Nanobody designs against a Nocardia WXG100 protein

Target, a WXG100 family type VII secretion target from Nocardia (possibly one domain of it): MVDRVEVDPDQLERASVVTQELSDSVQGVGDRLRSRLEGLEDESNGQPWGDDTFGSKFVNGEDNNGYGTSKPNLLDGVDGISGTFNSFAVGQRDAVNELRSMDEQF

Starting nanobody: QVQLVESGGALVQPGGSLRLSCAASGFTVSRYNMRWYRQAPGKEREWVAGMNSYGGSTSYEDSVKGRFTISRDDARNTVYLQMNSLKPEDTAVYYCNVYIFGEYWGQGTQVTVSS

Structure prediction before any mutation:
Amino acid sequence: MVDRVEVDPDQLERASVVTQELSDSVQGVGDRLRSRLEGLEDESNGQPWGDDTFGSKFVNGEDNNGYGTSKPNLLDGVDGISGTFNSFAVGQRDAVNELRSMDEQF
Amino acid sequence: QVQLVESGGALVQPGGSLRLSCAASGFTVSRYNMRWYRQAPGKEREWVAGMNSYGGSTSYEDSVKGRFTISRDDARNTVYLQMNSLKPEDTAVYYCNVYIFGEYWGQGTQVTVSS
Repeated sequence: MVDRVEVDPDQLERASVVTQELSDSVQGVGDRLRSRLEGLEDESNGQPWGDDTFGSKFVNGEDNNGYGTSKPNLLDGVDGISGTFNSFAVGQRDAVNELRSMDEQF
Repeated sequence: QVQLVESGGALVQPGGSLRLSCAASGFTVSRYNMRWYRQAPGKEREWVAGMNSYGGSTSYEDSVKGRFTISRDDARNTVYLQMNSLKPEDTAVYYCNVYIFGEYWGQGTQVTVSS
């Protein structure tokens, strides 16, 4: 077969840069959020919500859906999304290298 | 297969310094976002530091900024965490982590900061 669908290696390389930039942007959001929340918690000796009934409700919620559970779950989700974009960018770059390496063999 | 092996954990006095290593195999550390986490007794595992691929922007938890530095040695395929001005609150098991369509963790290395 002579008719192949091929990607321009230079365009794919540019796409890999954009994909990695998305990964970095998502991670930056997560990192800034972590820093902001840690700062607020430190200023309140780890308990900006207090240790009364209202603070307990904020941290625990009604079904373990309060801040104590939601914060790590959200931040882990951000890490996963960022890591997925990073993994795609690596794959795109590997494909670029493979295409250019084939050119050198012939 | 992706594998991460942490080392360098030790007992140190407050104010001391320690460098942790994360030797990676099955992938190239410079190509992936790399993270350090720690878990103190009775607490949830928490993020400490991160280094993104492709030019290596770094980020840190507020309580370690200015004291900890993440770096890498591409020739050794190893990520480091340099920890200075150590405090008892830094006592934990330290883990390195990578996400490659799923999370991979090392076994961890124990850091104890005590007189």

The site covered helical stretches of the target, Q20 to D42 and D79 to D94, rich in acidic and small polar residues. The nanobody met it with all three CDR loops and some framework. Numbering is sequential along each chain, not by an antibody scheme. All structures and binding outcomes were computed, and none was measured. Each design was made from, and compared with, the template, meaning the best sequence up to that point.

N33H+S53V changed two loops of the starting nanobody. N33 in CDR1 had hydrogen-bonded to the target's S23 and, through backbone, to N86, while S53 in CDR2 had also bonded to N86. The modelled interaction got stronger, and this became the template. H33 kept the old bonds, added one to the target's S82 and lay against D24 and Q27. V53 gave up N86 and rested on the target's Q20. The larger histidine probably spanned the two helical stretches better, but this design could not divide the credit between the mutations.

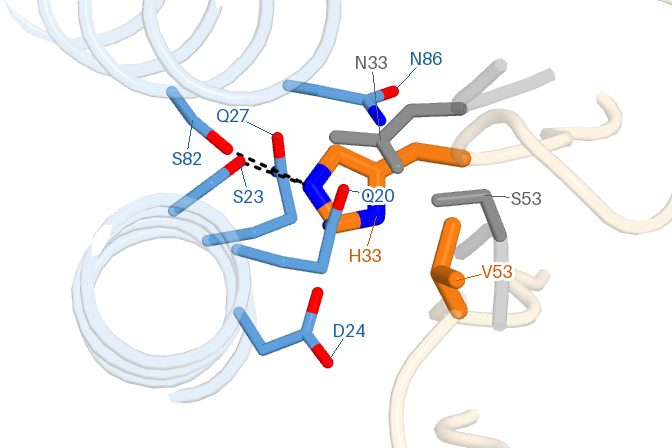
N33H+S53V with the target's Q20, S23, D24, Q27, S82 and N86, showing old side chains in gray, new ones in orange and target residues in blue. Here and below, any dashes link polar atoms that lie close in one sampled model; only those that persist from model to model count as bonds in the text.

R31F replaced a CDR1 arginine that had a salt bridge to the target's D94, a backbone hydrogen bond to N86 and contact with V90. Predicted binding was essentially unchanged, and the template stayed. F31 kept the backbone bond and leaned on V90 and R93, while the binder's K65 gained a bond to the target's S35. Either these contacts compensated or the salt bridge had been worth little.

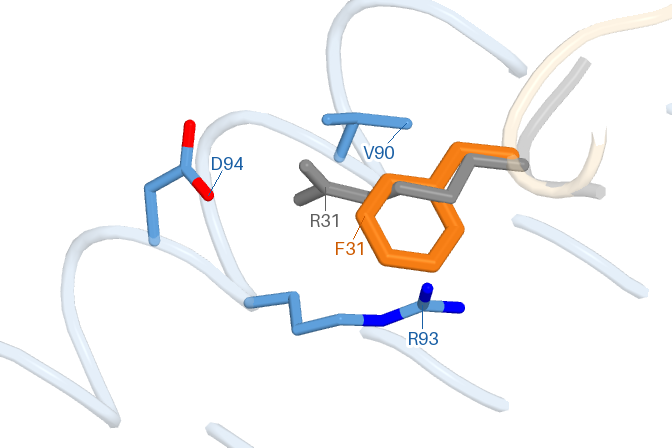
R31F beside the target's V90, R93 and D94.

R35K altered a CDR1 residue that, in the template, hydrogen-bonded to the target's Q27 and pressed against D79 in a salt bridge. The result was a predicted gain, and K35 was carried forward. Lysine preserved both the bond and the bridge. Its slimmer tip may have fitted more easily, though the contacts alone did not explain the gain.

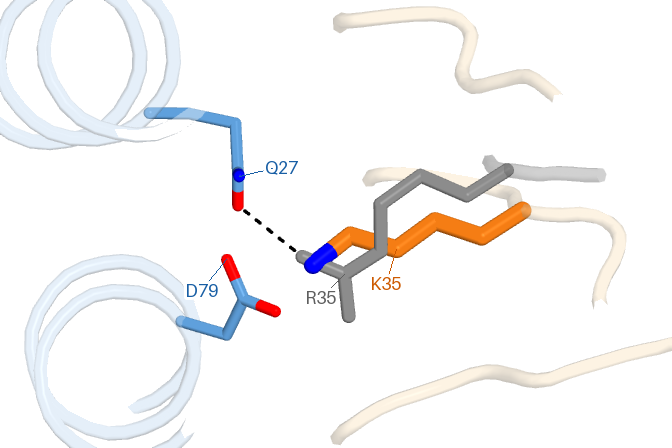
R35K with the target's Q27 and D79.

H33V put a small hydrophobic side chain in place of the histidine that bonded to the target's S23, S82 and N86. The modelled interaction became much weaker, and H33 was retained. No reliable binding arrangement emerged. Valine's side chain cannot form hydrogen bonds, so it was probably a poor match for this polar patch.

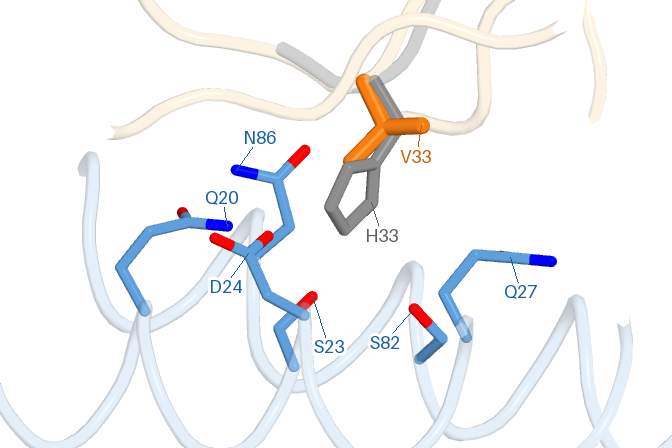
H33V near the target's Q20, S23, D24, Q27, S82 and N86.

V53F enlarged the CDR2 residue resting on the target's Q20. A large predicted loss followed, so valine stayed. F53 still touched Q20, but the binder's S59 lost its contact with the target's D31, and the binder's Y99 lost a hydrogen bond to T84. These distant changes suggested that the bulky ring had shifted how the nanobody sat.

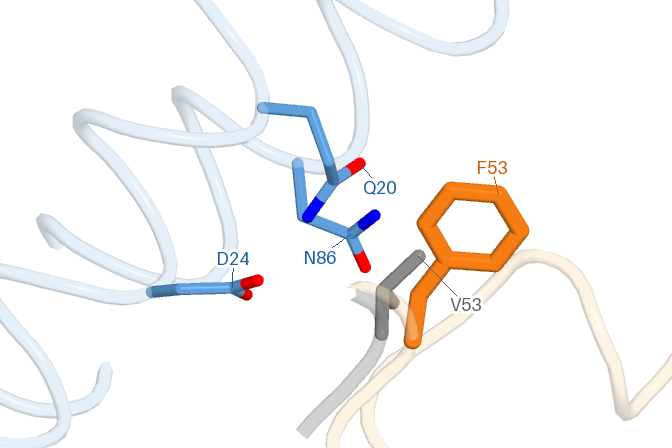
V53F with the target's Q20, D24 and N86.

H33N restored the starting asparagine, removing the ring that reached the target's S23, S82, D24 and N86. This made the modelled interaction far weaker and was not kept. N33 held on to S23 and N86 but no longer reached S82 or D24, and the binder's D62 came near the target's like-charged E38. With V53 still present, this isolated the value of histidine, whose reach seemed to matter beyond polarity alone.

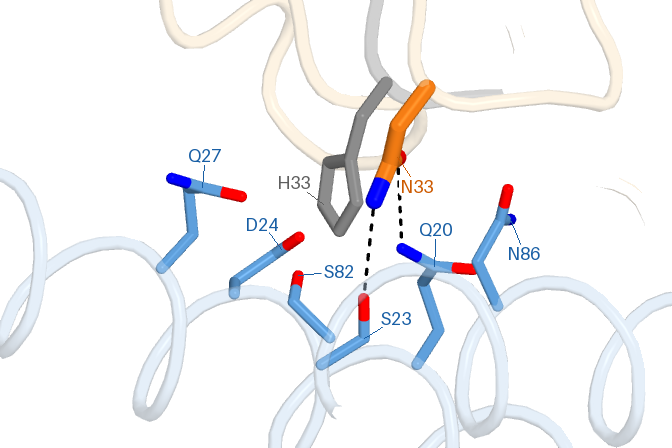
H33N with the target's Q20, S23, D24, Q27, S82 and N86.

V53I+F101S paired mutations in CDR2 and CDR3. V53 had touched the target's Q20, and F101 had lain against S87 and F88, with a backbone hydrogen bond to S87. The predicted loss was large, and neither mutation was adopted. The complex could not be modelled with confidence. Crowding at 53, loss of the ring at 101, or both could have been responsible.

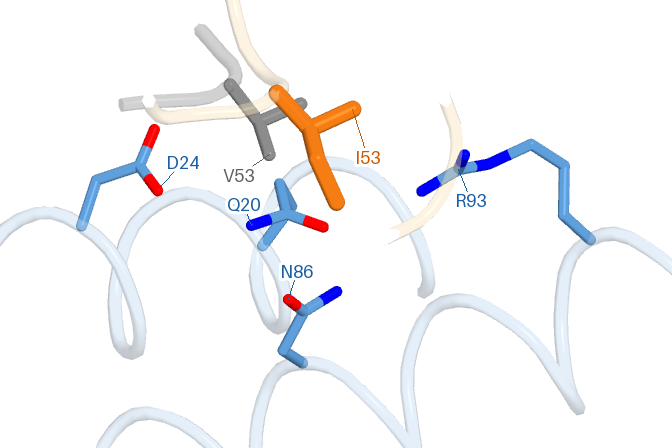
The V53I mutation with the target's Q20, D24, N86 and R93.

Y54L exchanged a CDR2 tyrosine whose only contact in the template was a backbone hydrogen bond to the target's D24. The modelled interaction strengthened, making this the new template. L54 kept that bond and settled against Q20, E21 and D24, and the neighbouring binder residue V53 gained its own backbone bond to D24. Leucine probably nestled against the carbon portions of these polar side chains better than the rigid ring had, letting the loop sit closer.

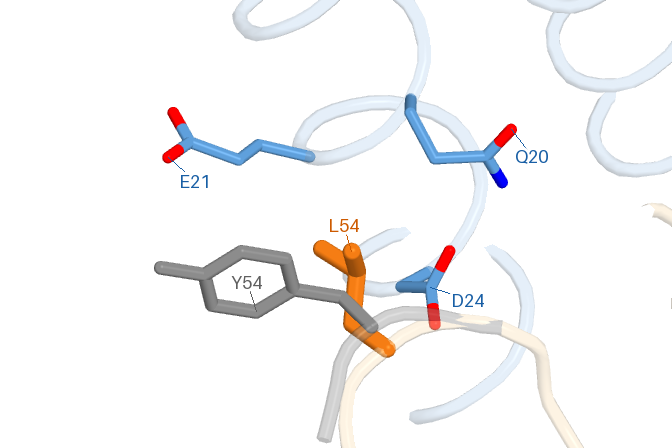
Y54L against the target's Q20, E21 and D24.

Y32L tried the same substitution in CDR1, where the tyrosine lay on the target's V90. It produced a predicted loss, and Y32 remained. L32 still touched V90, so the contacts offered no clear explanation. A flat ring may have covered the valine better or helped shape the loop.

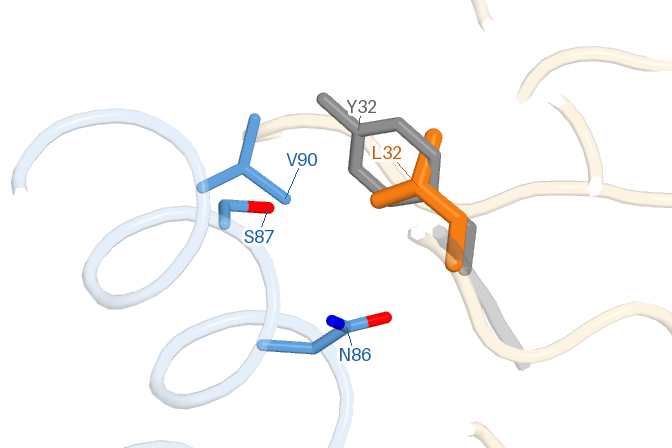
Y32L near the target's N86, S87 and V90.

F101I swapped the CDR3 ring on the target's S87 and F88 for a branched aliphatic side chain. The modelled interaction got weaker, leaving the template in place. I101 retained the backbone bond to S87 but lost the side-chain packing, and the binder's V53 lost its bond to D24. Hydrophobicity alone apparently could not replace the ring's broad face.

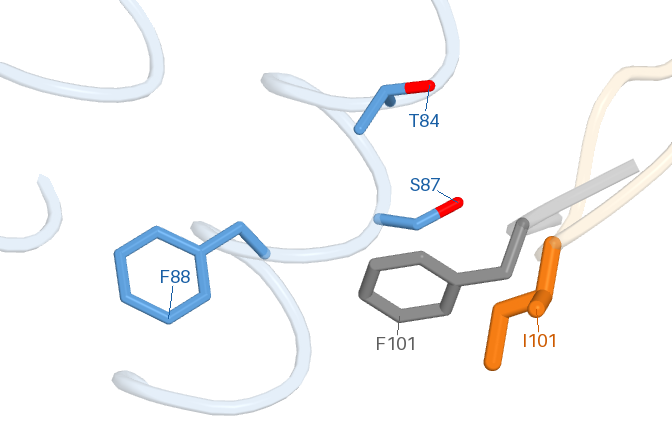
F101I with the target's T84, S87 and F88.

K35N shortened and neutralized the CDR1 residue that bonded to the target's Q27 and paired with D79. Predicted binding fell sharply, and lysine was kept. The variant had no dependable placement on the target. Since both arginine and lysine had bridged to D79, length and positive charge were the likely missing properties.

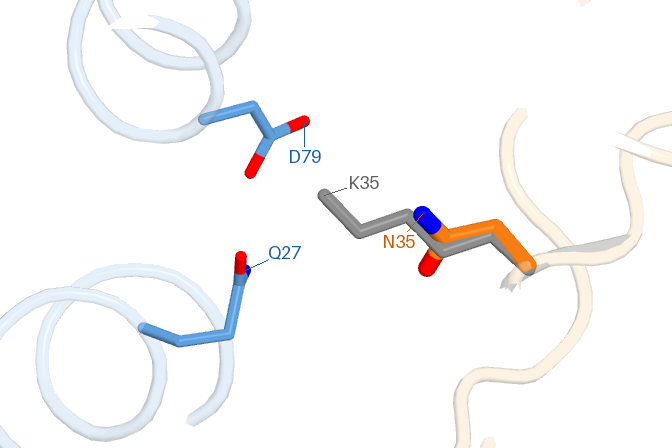
K35N laid onto the template's pose, with the target's Q27 and D79.

N52E introduced an acid in CDR2, where asparagine had rested against the target's Q27. The outcome was a predicted loss, and the mutation was dropped. E52 touched the target's D24 and sat close to the negative charges of both D24 and D31. The binder's H33 gained a bond to D24, while V53 lost one. Charge repulsion was the probable cost.

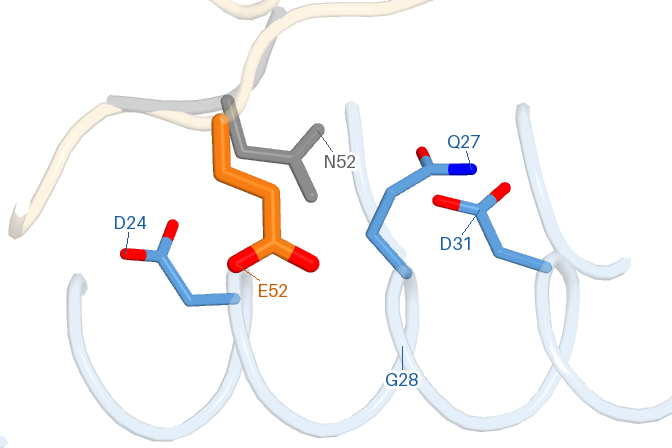
N52E among the target's D24, Q27, G28 and D31.

N52Q lengthened the same Q27-contacting asparagine without adding charge. The modelled interaction held about level, so N52 stayed. Q52 lay against the target's D24 and Q27 and hydrogen-bonded to the D24 backbone, with no net benefit. Because glutamine and glutamate are similar in size, this pointed to charge as the problem with E52.

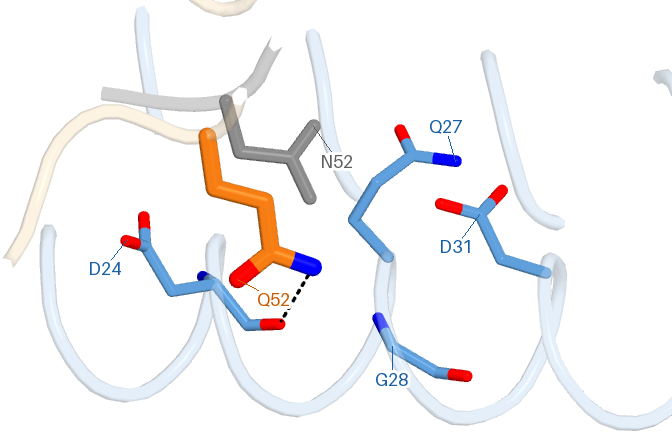
N52Q among the target's D24, Q27, G28 and D31.

L54M changed the CDR2 leucine that covered the target's Q20, E21 and D24. There was no appreciable predicted change, and leucine was retained. M54 reproduced those contacts and the backbone bond to D24, although the binder's F101 slipped off the target's F88. Either medium-sized, nonaromatic hydrophobic residue seemed to suit this spot.

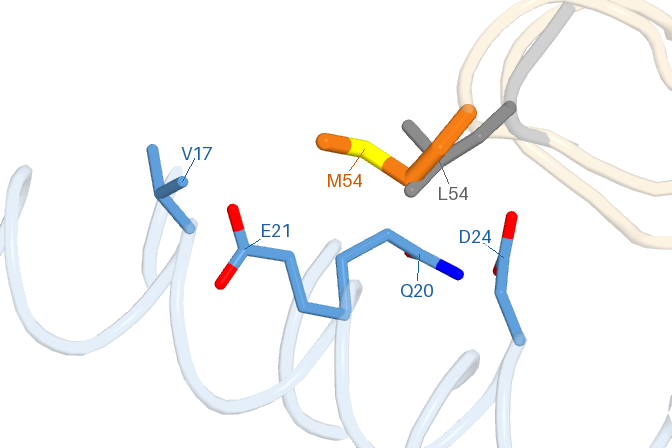
L54M with the target's V17, Q20, E21 and D24.

Y32F removed the hydroxyl from the CDR1 tyrosine on the target's V90. Predicted binding stayed about the same, as did the template. F32 kept the V90 contact. Taken with Y32L, this suggested that the ring mattered and the hydroxyl did not.

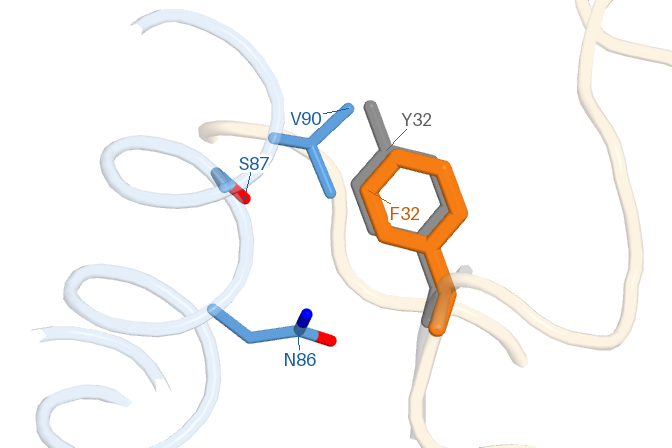
Y32F near the target's N86, S87 and V90.

H33S+Y99T shrank residues in CDR1 and CDR3. H33 had bonded to the target's S23, S82 and N86, while Y99 had covered G80, G83 and T84 and made a backbone bond to S87. The modelled interaction weakened greatly, and both original residues stayed. No convincing complex was obtained. Glycines leave a flat patch on a helix that suits an aromatic ring, so losing Y99 may have hurt. However, other replacements of H33 had caused large losses alone, and the share due to Y99T remained unknown.

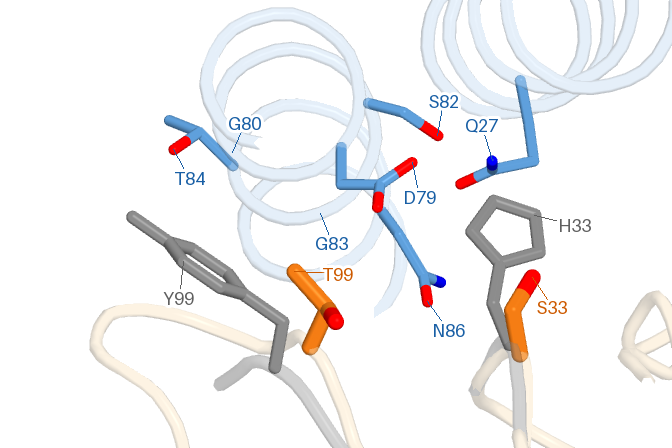
H33S+Y99T laid onto the template's pose, with the target's Q27, D79, G80, S82, G83, T84 and N86.

R31S cut back the CDR1 arginine that touched the target's V90 and paired with D94. It brought neither a clear predicted gain nor a loss, and R31 remained. S31 kept only the backbone bond to N86, and the binder's F101 lost contact with F88. As with R31F, the salt bridge appeared dispensable, while the backbone bond survived regardless of side chain.

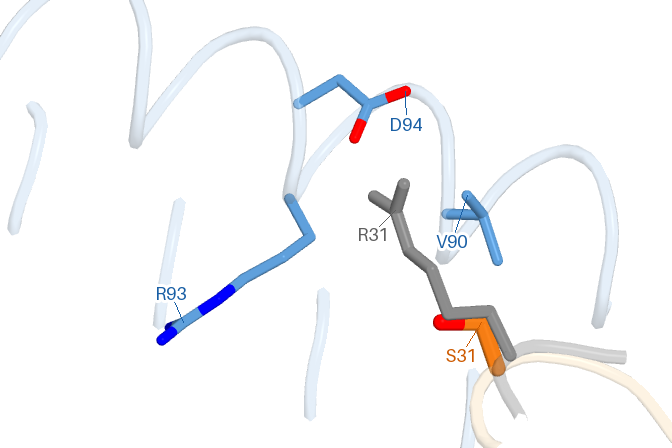
R31S beside the target's V90, R93 and D94.

F101Y added a hydroxyl to the CDR3 ring lying on the target's S87 and F88. The modelled interaction was comparable, so the template stood. Y101 still lay against S87, with hydrogen bonds involving the backbone, but no longer touched F88. An aromatic ring against S87 therefore seemed more important than the F88 contact.

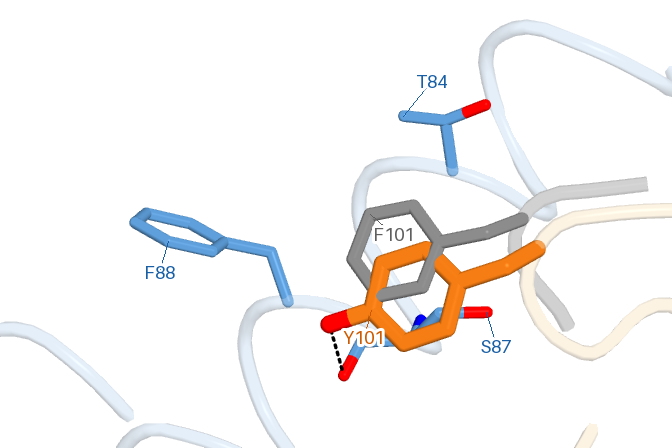
F101Y with the target's T84, S87 and F88.

The best design overall was N33H+R35K+S53V+Y54L. It showed a large predicted gain over the start, with moderate confidence in the modelled interface.

Its sequence: QVQLVESGGALVQPGGSLRLSCAASGFTVSRYHMKWYRQAPGKEREWVAGMNVLGGSTSYEDSVKGRFTISRDDARNTVYLQMNSLKPEDTAVYYCNVYIFGEYWGQGTQVTVSS

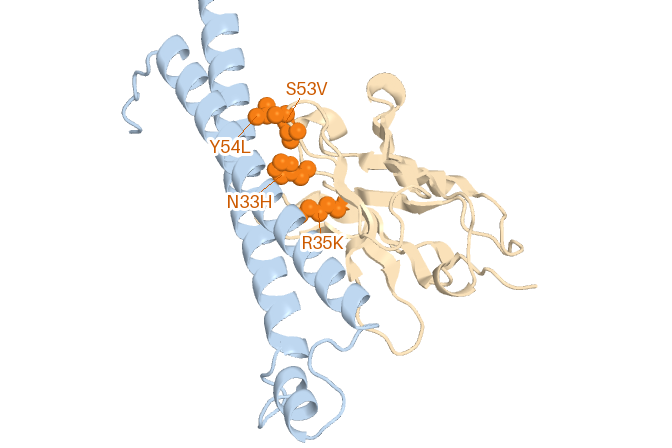
The final complex, with the target in pale blue, the binder in pale orange and side chains that differ from the start as orange spheres.

For this target, the predictions favored histidine at binder position 33, linking the target's S23 and S82, and a long positive side chain at 35, preferably lysine, reaching Q27 and D79. They favored aromatic rings at binder positions 32 and 101, against the target's V90 and S87. Binder Y99 covered the target's G80 and G83, though it was never tested alone. In CDR2, the preferred pattern was a neutral amide at 52, a compact residue such as valine at 53, and leucine or methionine at 54 against the target's Q20, E21 and D24. Binder position 31 tolerated very different side chains. The predictions argued against smaller residues at 33, a short neutral one at 35, aliphatic replacements for the rings at 32 and 101, a bulky ring at 53, and negative charge at 52 beside the target's D24 and D31.